Mutations in a minibinder against a gammaproteobacterial DUF6916 domain

The binder covered a face of the DUF6916 domain-containing protein from Gammaproteobacteria that is built from β-strands and adjoining loops, with nonpolar side chains lying among charged ones. All structures and binding outcomes described here were computed, not measured.

Target sequence: MQDLRSLNHTEFARCLNQTFTLDPGVPDEVRAIPLVLIEVTEYGSGAAGPHRRQPFCVLFRGPALPVLPQRTYVIDHESLGRLELFLVPVGPDGQGMRYEAVFT

Starting binder, 83 residues: MKSAAEIVREMAEEALKEFKEAVKKVKKGDKKYQQKLIEIRRAFFKEVMNEIEENPEEAEEIMEIFMKFHQRRAKLIKKYFSQ

Here is the predicted structure of the unmutated complex.
């Protein structure tokens, strides 16, 4: 399991437009849910200092339905490995439902 | 004089009001508001981080307000888009 506190926005930026796999952790017949990483946004003024990373968020697009509840999910990616991400639904964009994870 | 947490609480209420109106517009098919749903959250998050930086002694309370804002927003998304 990756330590989320050690990741920064550049590691996610290399994975833009790539598919991550969300494990719903529920019925055996439920297939893994694809999430496409569609945005990486760095926040803050650059005043985080050498001991703290800049806060950032990442935006995923998944299927329009069902809308996943706000919670922590296990998400896999070929190069980033297995992540536990707290995902919050943030509204559809006509191509699916978008979800955001915030890194502080 | 208002504390930083009270200021953030008021910001959260205004952001939720804006968010609810934007959700209604997206439900009606107004695609211009799809990005607005994200922008409201991101603007509020930026204000939350600014207040924590300026008032670190209130950081825990401010983060709780932000987490409640997430919960309230997620309920609106589910209400309008899960049907």
């Amino acid at each position: 399991m990756q330590d989320l506190r050690s990741l920064n926005h550049t590691e996610f930026a290399r994975c833009l437009n790539q598919t991550f796999t969300l494990d719903p952790g529920v019925p055996d017949e439920v297939r893994a849910i694809p999430l496409v990483l569609i945005e990486v946004t760095e926040y803050g003024s650059g005043a985080a200092g050498p001991h703290r990373r800049q806060p950032f968020c990442v935006l995923f697009r998944g299927p329009a339905l069902p809308v996943l509840p706000q919670r922590t999910y296990v998400i896999d990616h070929e190069s980033l490995g297995r992540l536990e991400l707290f995902l919050v639904p943030v509204g559809p964009d006509g191509q699916g439902m978008r979800y955001e994870a915030v890194f502080t | 004089m208002k504390s930083a947490a009270e200021i953030v609480r008021e910001m959260a209420e205004e952001a939720l009001k804006e968010f609810k109106e934007a959700v209604k517009k997206v439900k009606k098919g107004d695609k211009k508001y799809q990005q607005k749903l994200i922008e409201i959250r991101r603007a509020f998050f930026k204000e939350v981080m600014n207040e924590i930086e300026e008032n670190p002694e209130e950081a825990e309370e401010i983060m709780e307000i932000f987490m409640k804002f997430h919960q309230r927003r997620a309920k609106l998304i589910k209400k309008y888009f899960s049907q």

Binder helix 2 lay along target Arg98, Glu100, Glu39 and Tyr43, and helix 3 followed the target from Phe86 to Pro92. Each round was compared with the baseline, the best design up to that point.

Round 1 introduced S82G in the binder's terminal loop, where serine grazed target Leu65 and Val67. Predicted affinity was essentially unchanged, and the baseline stayed. Glycine still brushed Val67, suggesting that the hydroxyl had contributed little.

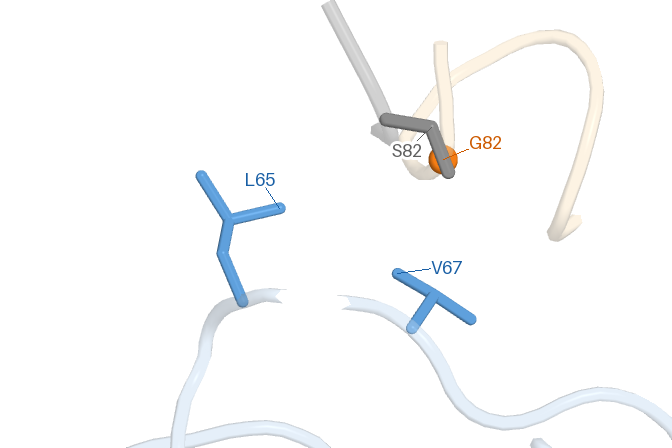
S82G near target Leu65 and Val67, with the old side chain gray, the new one orange and target residues blue. Each close-up shows one of several predicted models, with close polar atoms joined by dashes; the text follows the consensus of the predictions, so the two can differ.

Round 2 made I38D/R42F in helix 2. Ile38 had rested on target Leu59, Val90 and Arg98, while Arg42 touched target Tyr43 and formed salt bridges with Glu39 and Glu100. The pair scored level with the baseline and was not kept. Asp38 paired with target Arg98, Phe42 lay against target Glu39, Thr41 and Tyr43, and binder Arg41 took over the bridge to Glu39. Gains and losses may have cancelled.

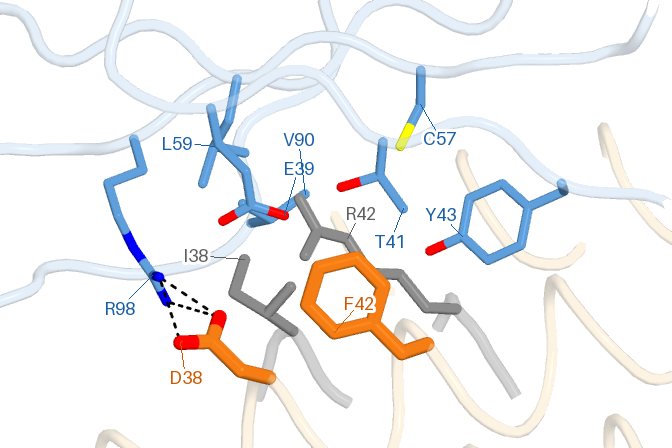
I38D/R42F with target Glu39, Tyr43, Leu59, Val90 and Arg98.

Round 3 tested R41Y/F81M. Arg41 had bridged to target Glu100, and Phe81 had leaned on target Pro92 and Met97. By the model, the variant was less likely to bind, and it was dropped. It could not be placed reliably on the target, so neither mutation could be singled out.

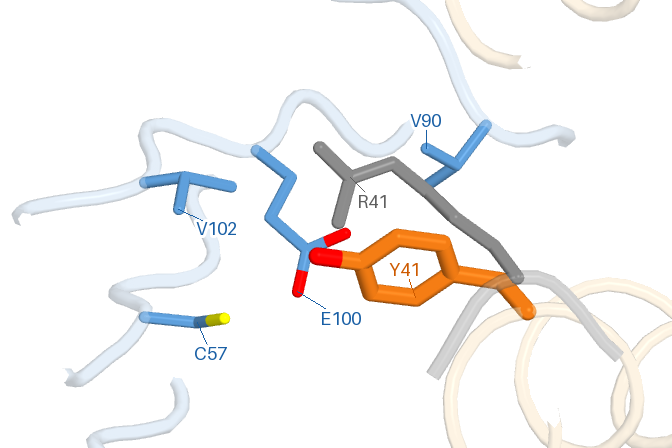
R41Y with target Cys57, Val90, Glu100 and Val102.

Round 4 combined L37W/H70K/A74W/F81Y. On the target, Leu37 had skimmed Val90, Gly91 and Arg98, His70 had met Val88, Ala74 had faced Gln70 and Pro89, and Phe81 had covered Pro92 and Met97. The set scored below the baseline and was discarded. Its placement was uncertain, though crowding by the bulky tryptophans was a plausible cause.

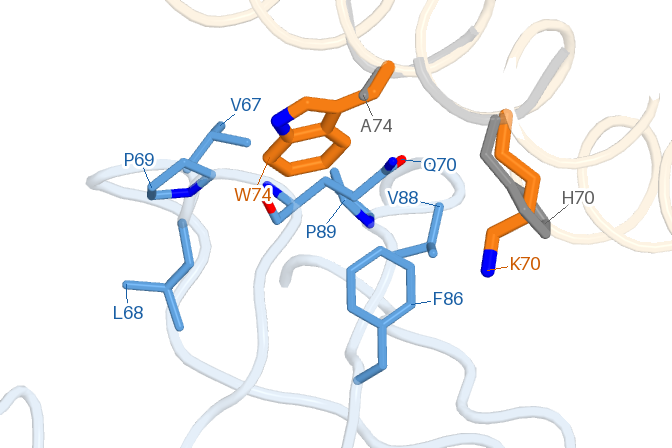
H70K/A74W laid onto the earlier design's pose, with target Gln70, Phe86, Val88 and Pro89.

In round 5, H70Q replaced the helix 3 histidine that lay against target Val88. The modelled interaction got stronger, and this became the baseline. Glutamine kept the Val88 contact, while binder Phe45 reached target Pro55, binder Ile77 reached target Gly91, and binder Glu53 hydrogen-bonded to target Ser45. A flexible side chain in place of a ring may have let both helices settle more closely.

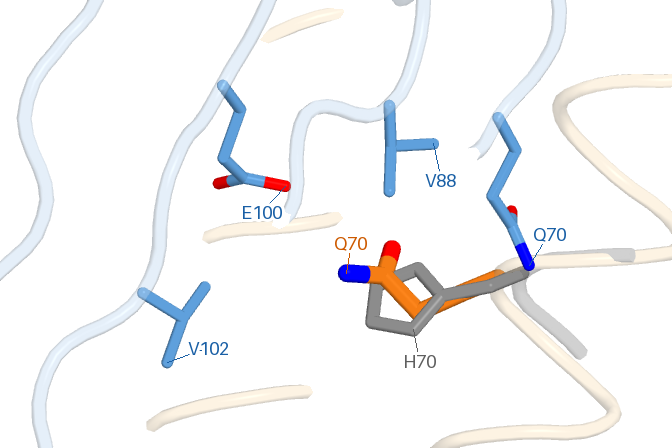
H70Q with target Gln70, Val88, Glu100 and Val102.

Round 6 applied F45K to a helix 2 ring that covered target Tyr43, Pro55, Cys57, Val102 and Thr104. Predicted affinity was lower, so phenylalanine stayed. Lysine only grazed Tyr43 and Val102, and binder Leu37, Arg42 and Met49 also lost packing. In this background, apparently nothing made up for the ring's coverage of a largely nonpolar patch.

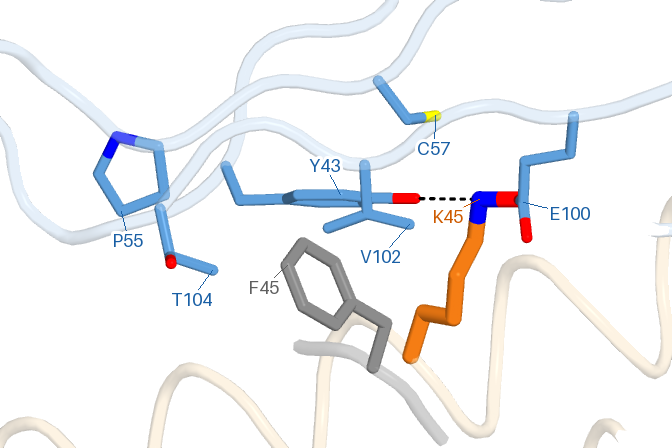
F45K with target Tyr43, Pro55, Cys57, Glu100, Val102 and Thr104.

Round 7 made A74I, where the alanine methyl sat against target Pro89. The mutation was predicted to destabilize the complex greatly and was rejected. No dependable binding arrangement emerged. The helix probably ran too close to the target here to admit a branched side chain.

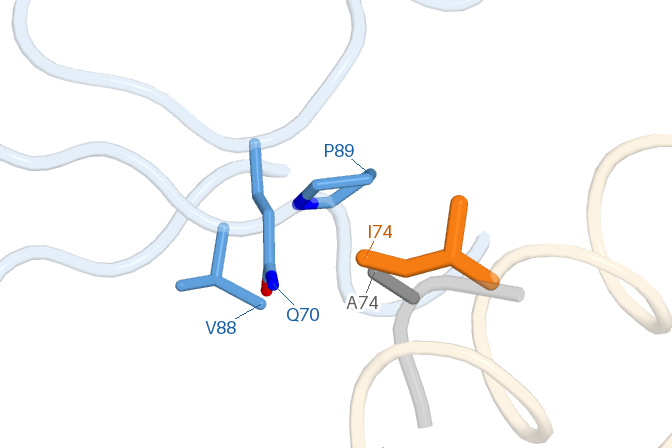
A74I with target Gln70, Val88 and Pro89.

Round 8 brought R42N/Q70H/A74W/I77L. Arg42 had bridged to target Glu39 and hydrogen-bonded to Thr41 and Tyr43. In helix 3, binder Gln70 had touched target Val88, Ala74 had touched Pro89, and Ile77 had spanned Pro89, Val90, Gly91 and Met97. The variant scored far below the baseline and was set aside. Its position on the target was unresolved. Undoing round 5 and enlarging residue 74 were both suspects, but neither was isolated here.

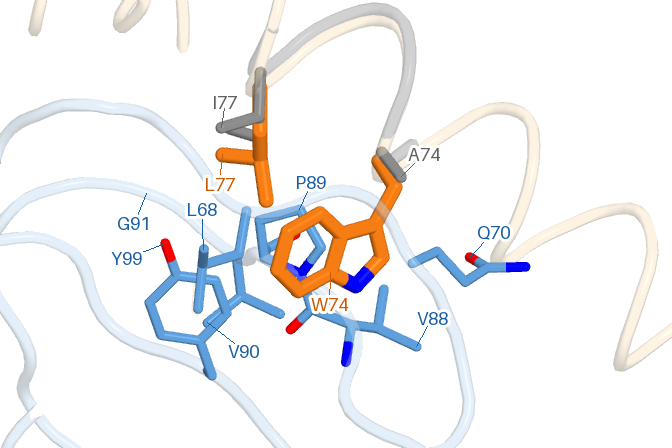
A74W/I77L laid onto the earlier design's pose, with target Gln70, Val88, Pro89, Val90 and Gly91.

In round 9, R41Q removed an arginine that bridged to target Glu100 and hydrogen-bonded to target Tyr43. The design was more likely to bind, by the model, and became the baseline. Glutamine hydrogen-bonded to Glu100, and binder Gln71 came into contact with target Gln70. The salt bridge was thus dispensable, perhaps because a shorter, neutral donor fitted more easily between the two proteins.

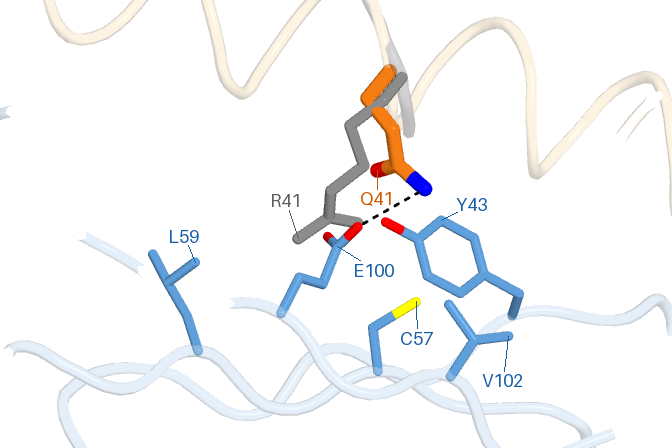
R41Q with target Tyr43, Cys57, Leu59, Glu100 and Val102.

Round 10 placed Q71E at the helix 3 position resting on target Gln70. Predicted affinity held steady, and the mutation was not adopted. Glutamate made only glancing contact, which suggested that this interaction mattered little.

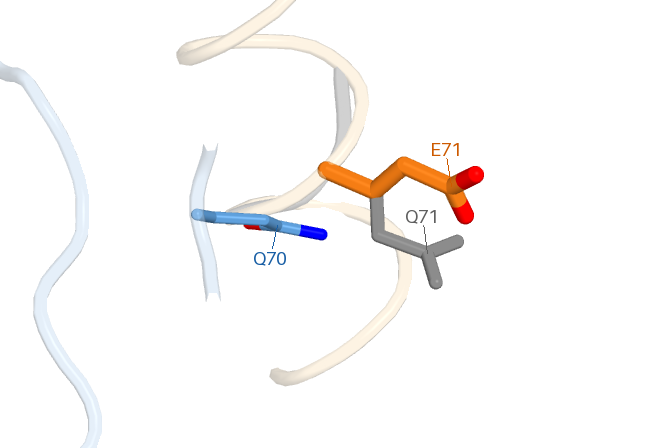
Q71E beside target Gln70.

Round 11 tested Q70Y at the binder glutamine facing target Val88. The modelled interaction got much weaker, and glutamine was retained. Tyrosine still touched Val88, but binder Gln71 lost target Gln70. That small loss hardly explained the result, although the comparison with histidine also suggested that rings fitted poorly here.

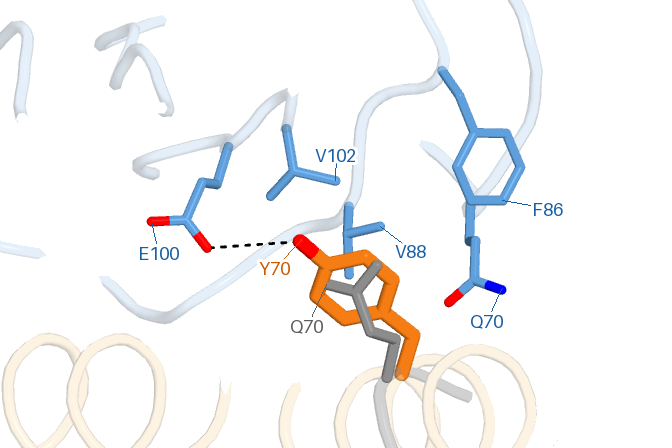
Q70Y with target Gln70, Phe86, Val88, Glu100 and Val102.

Round 12 paired M49F/A59E. Met49, in helix 2, had touched target Pro55 and Thr104, whereas Ala59, in helix 3, had no lasting target contact. Together they were predicted to stabilize the complex, and both were carried forward. Phe49 spread over target Tyr43, Pro55, Val102 and Thr104, and Glu59 formed a salt bridge with target Arg52. Binder Phe45 gave up Pro55 and Thr104 and met target Glu100. Either broader aromatic packing or the new charge pair could have supplied the gain.

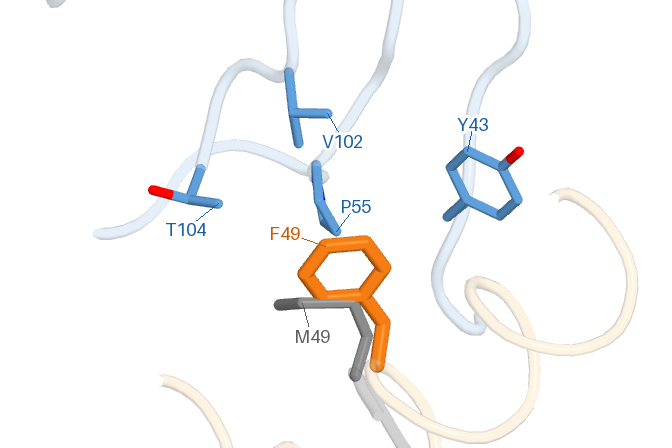
M49F with target Tyr43, Pro55, Val102 and Thr104.

Round 13 combined F45K/K46E/R73Q/S82G. Phe45 now lay against target Tyr43, Glu100 and Val102, Lys46 touched Tyr43, Arg73 bridged to Glu100, and Ser82 skimmed target Leu65 and Val67. Predicted affinity was higher, and all four mutations entered the baseline. Lys45 ran along target Tyr43 and Cys57 and bridged to Glu100. Glu46 kept the Tyr43 contact, Gln73 met target Val90, and Gly82 stayed peripheral, while binder Met67 lost target Phe86.

The contrast with round 6 suggested that context mattered. Binder Phe49 now covered the nonpolar patch, and with arginine gone from binder positions 41 and 73, lysine could become the positive partner of target Glu100. No mutation could be credited alone.

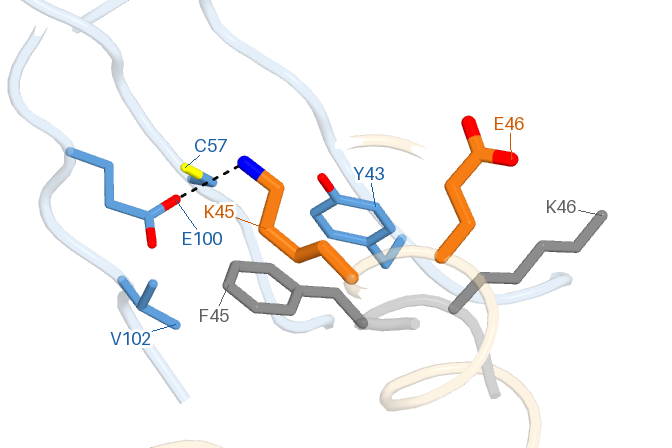
F45K/K46E with target Tyr43, Cys57, Glu100 and Val102.

Round 14 made E53D/Q83N. Glu53 had hydrogen-bonded to target Ser45, including its backbone, and the terminal Gln83 had rested on target Leu65. The modelled interaction was about as strong as before, so the baseline stood. Aspartate preserved the hydrogen bonding and Asn83 drew back from Leu65, implying that both sites tolerated shortening.

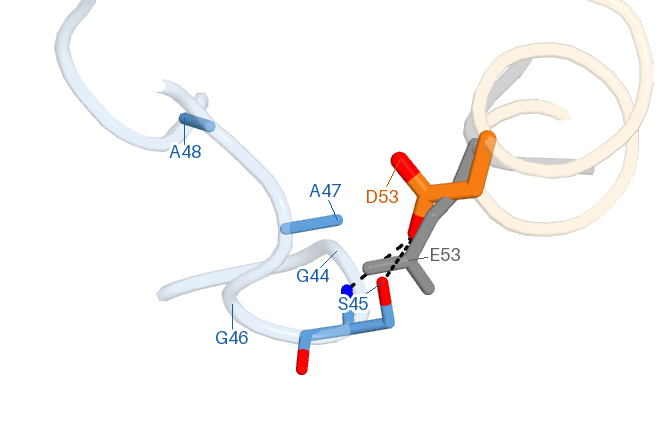
E53D beside the target loop from Gly44 to Ala48.

Round 15 introduced Q34V/I38W/K45S/M63T. Gln34 had touched target Asp93, Ile38 had lain on target Arg98, Lys45 had engaged target Tyr43, Cys57 and Glu100, and Met63 had grazed target Thr104. The variant was far less likely to bind, by the model, and was dropped. No trustworthy complex was obtained. Losing the lysine's salt bridge or adding tryptophan's bulk may have been responsible.

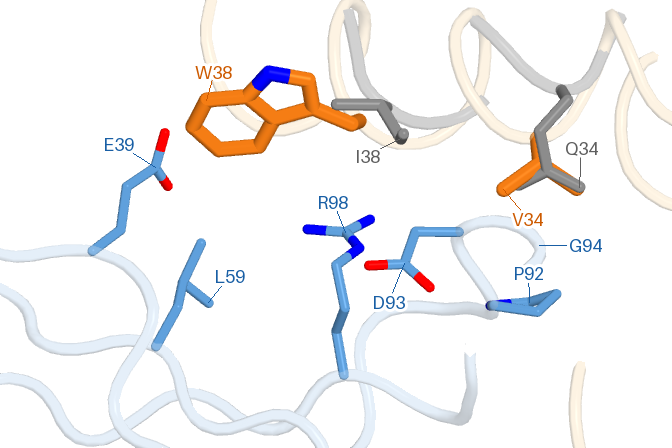
Q34V/I38W laid onto the earlier design's pose, with target Glu39, Leu59, Asp93 and Arg98.

Round 16 applied Q34L to the helix 2 glutamine beside target Asp93. It scored on a par with the baseline and was not kept. Leucine touched target Pro92 as well as Asp93, and binder Gln41 gained hydrogen bonds to target Arg98 and the Val90 backbone. Binder Leu37, Lys45 and Phe49 each lost some packing, which may have offset these gains.

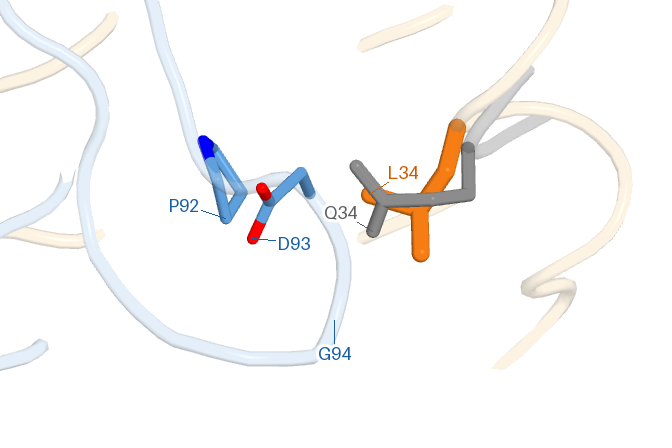
Q34L with target Pro92, Asp93 and Gly94.

The best design was that of round 13, carrying R41Q/F45K/K46E/M49F/A59E/H70Q/R73Q/S82G. Its predicted affinity was far higher than that of the starting binder, and its interface was modelled with confidence.

Final binder: MKSAAEIVREMAEEALKEFKEAVKKVKKGDKKYQQKLIEIQRAFKEEVFNEIEENPEEEEEIMEIFMKFQQRQAKLIKKYFGQ

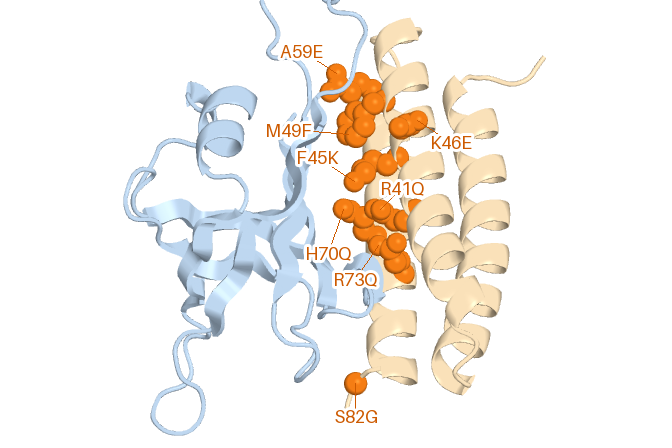
The whole final complex, with the target pale blue, the binder pale orange and side chains that differ from the start shown as orange spheres.

Overall, the predictions favored aromatic cover for target Tyr43, Pro55, Val102 and Thr104, ultimately from binder Phe49. At target Glu100, they favored a neutral hydrogen-bond donor at binder position 41 and, alongside Phe49 and Gln73, a lysine at 45. Along the target stretch from Val88 to Pro92, they favored glutamine at binder position 70 and a small alanine at 74. Nonpolar binder Ile77 and Phe81 extended this packing to target Met97, although neither was varied alone.

Around this core, binder Arg42 and Glu59 complemented target Glu39 and Arg52, and either acidic side chain at binder position 53 served target Ser45. Binder positions 34, 71, 82 and 83 tolerated the substitutions tried. The predictions argued against rings at position 70, larger side chains at 74, and removing the ring at 45 without other cover for the nonpolar patch.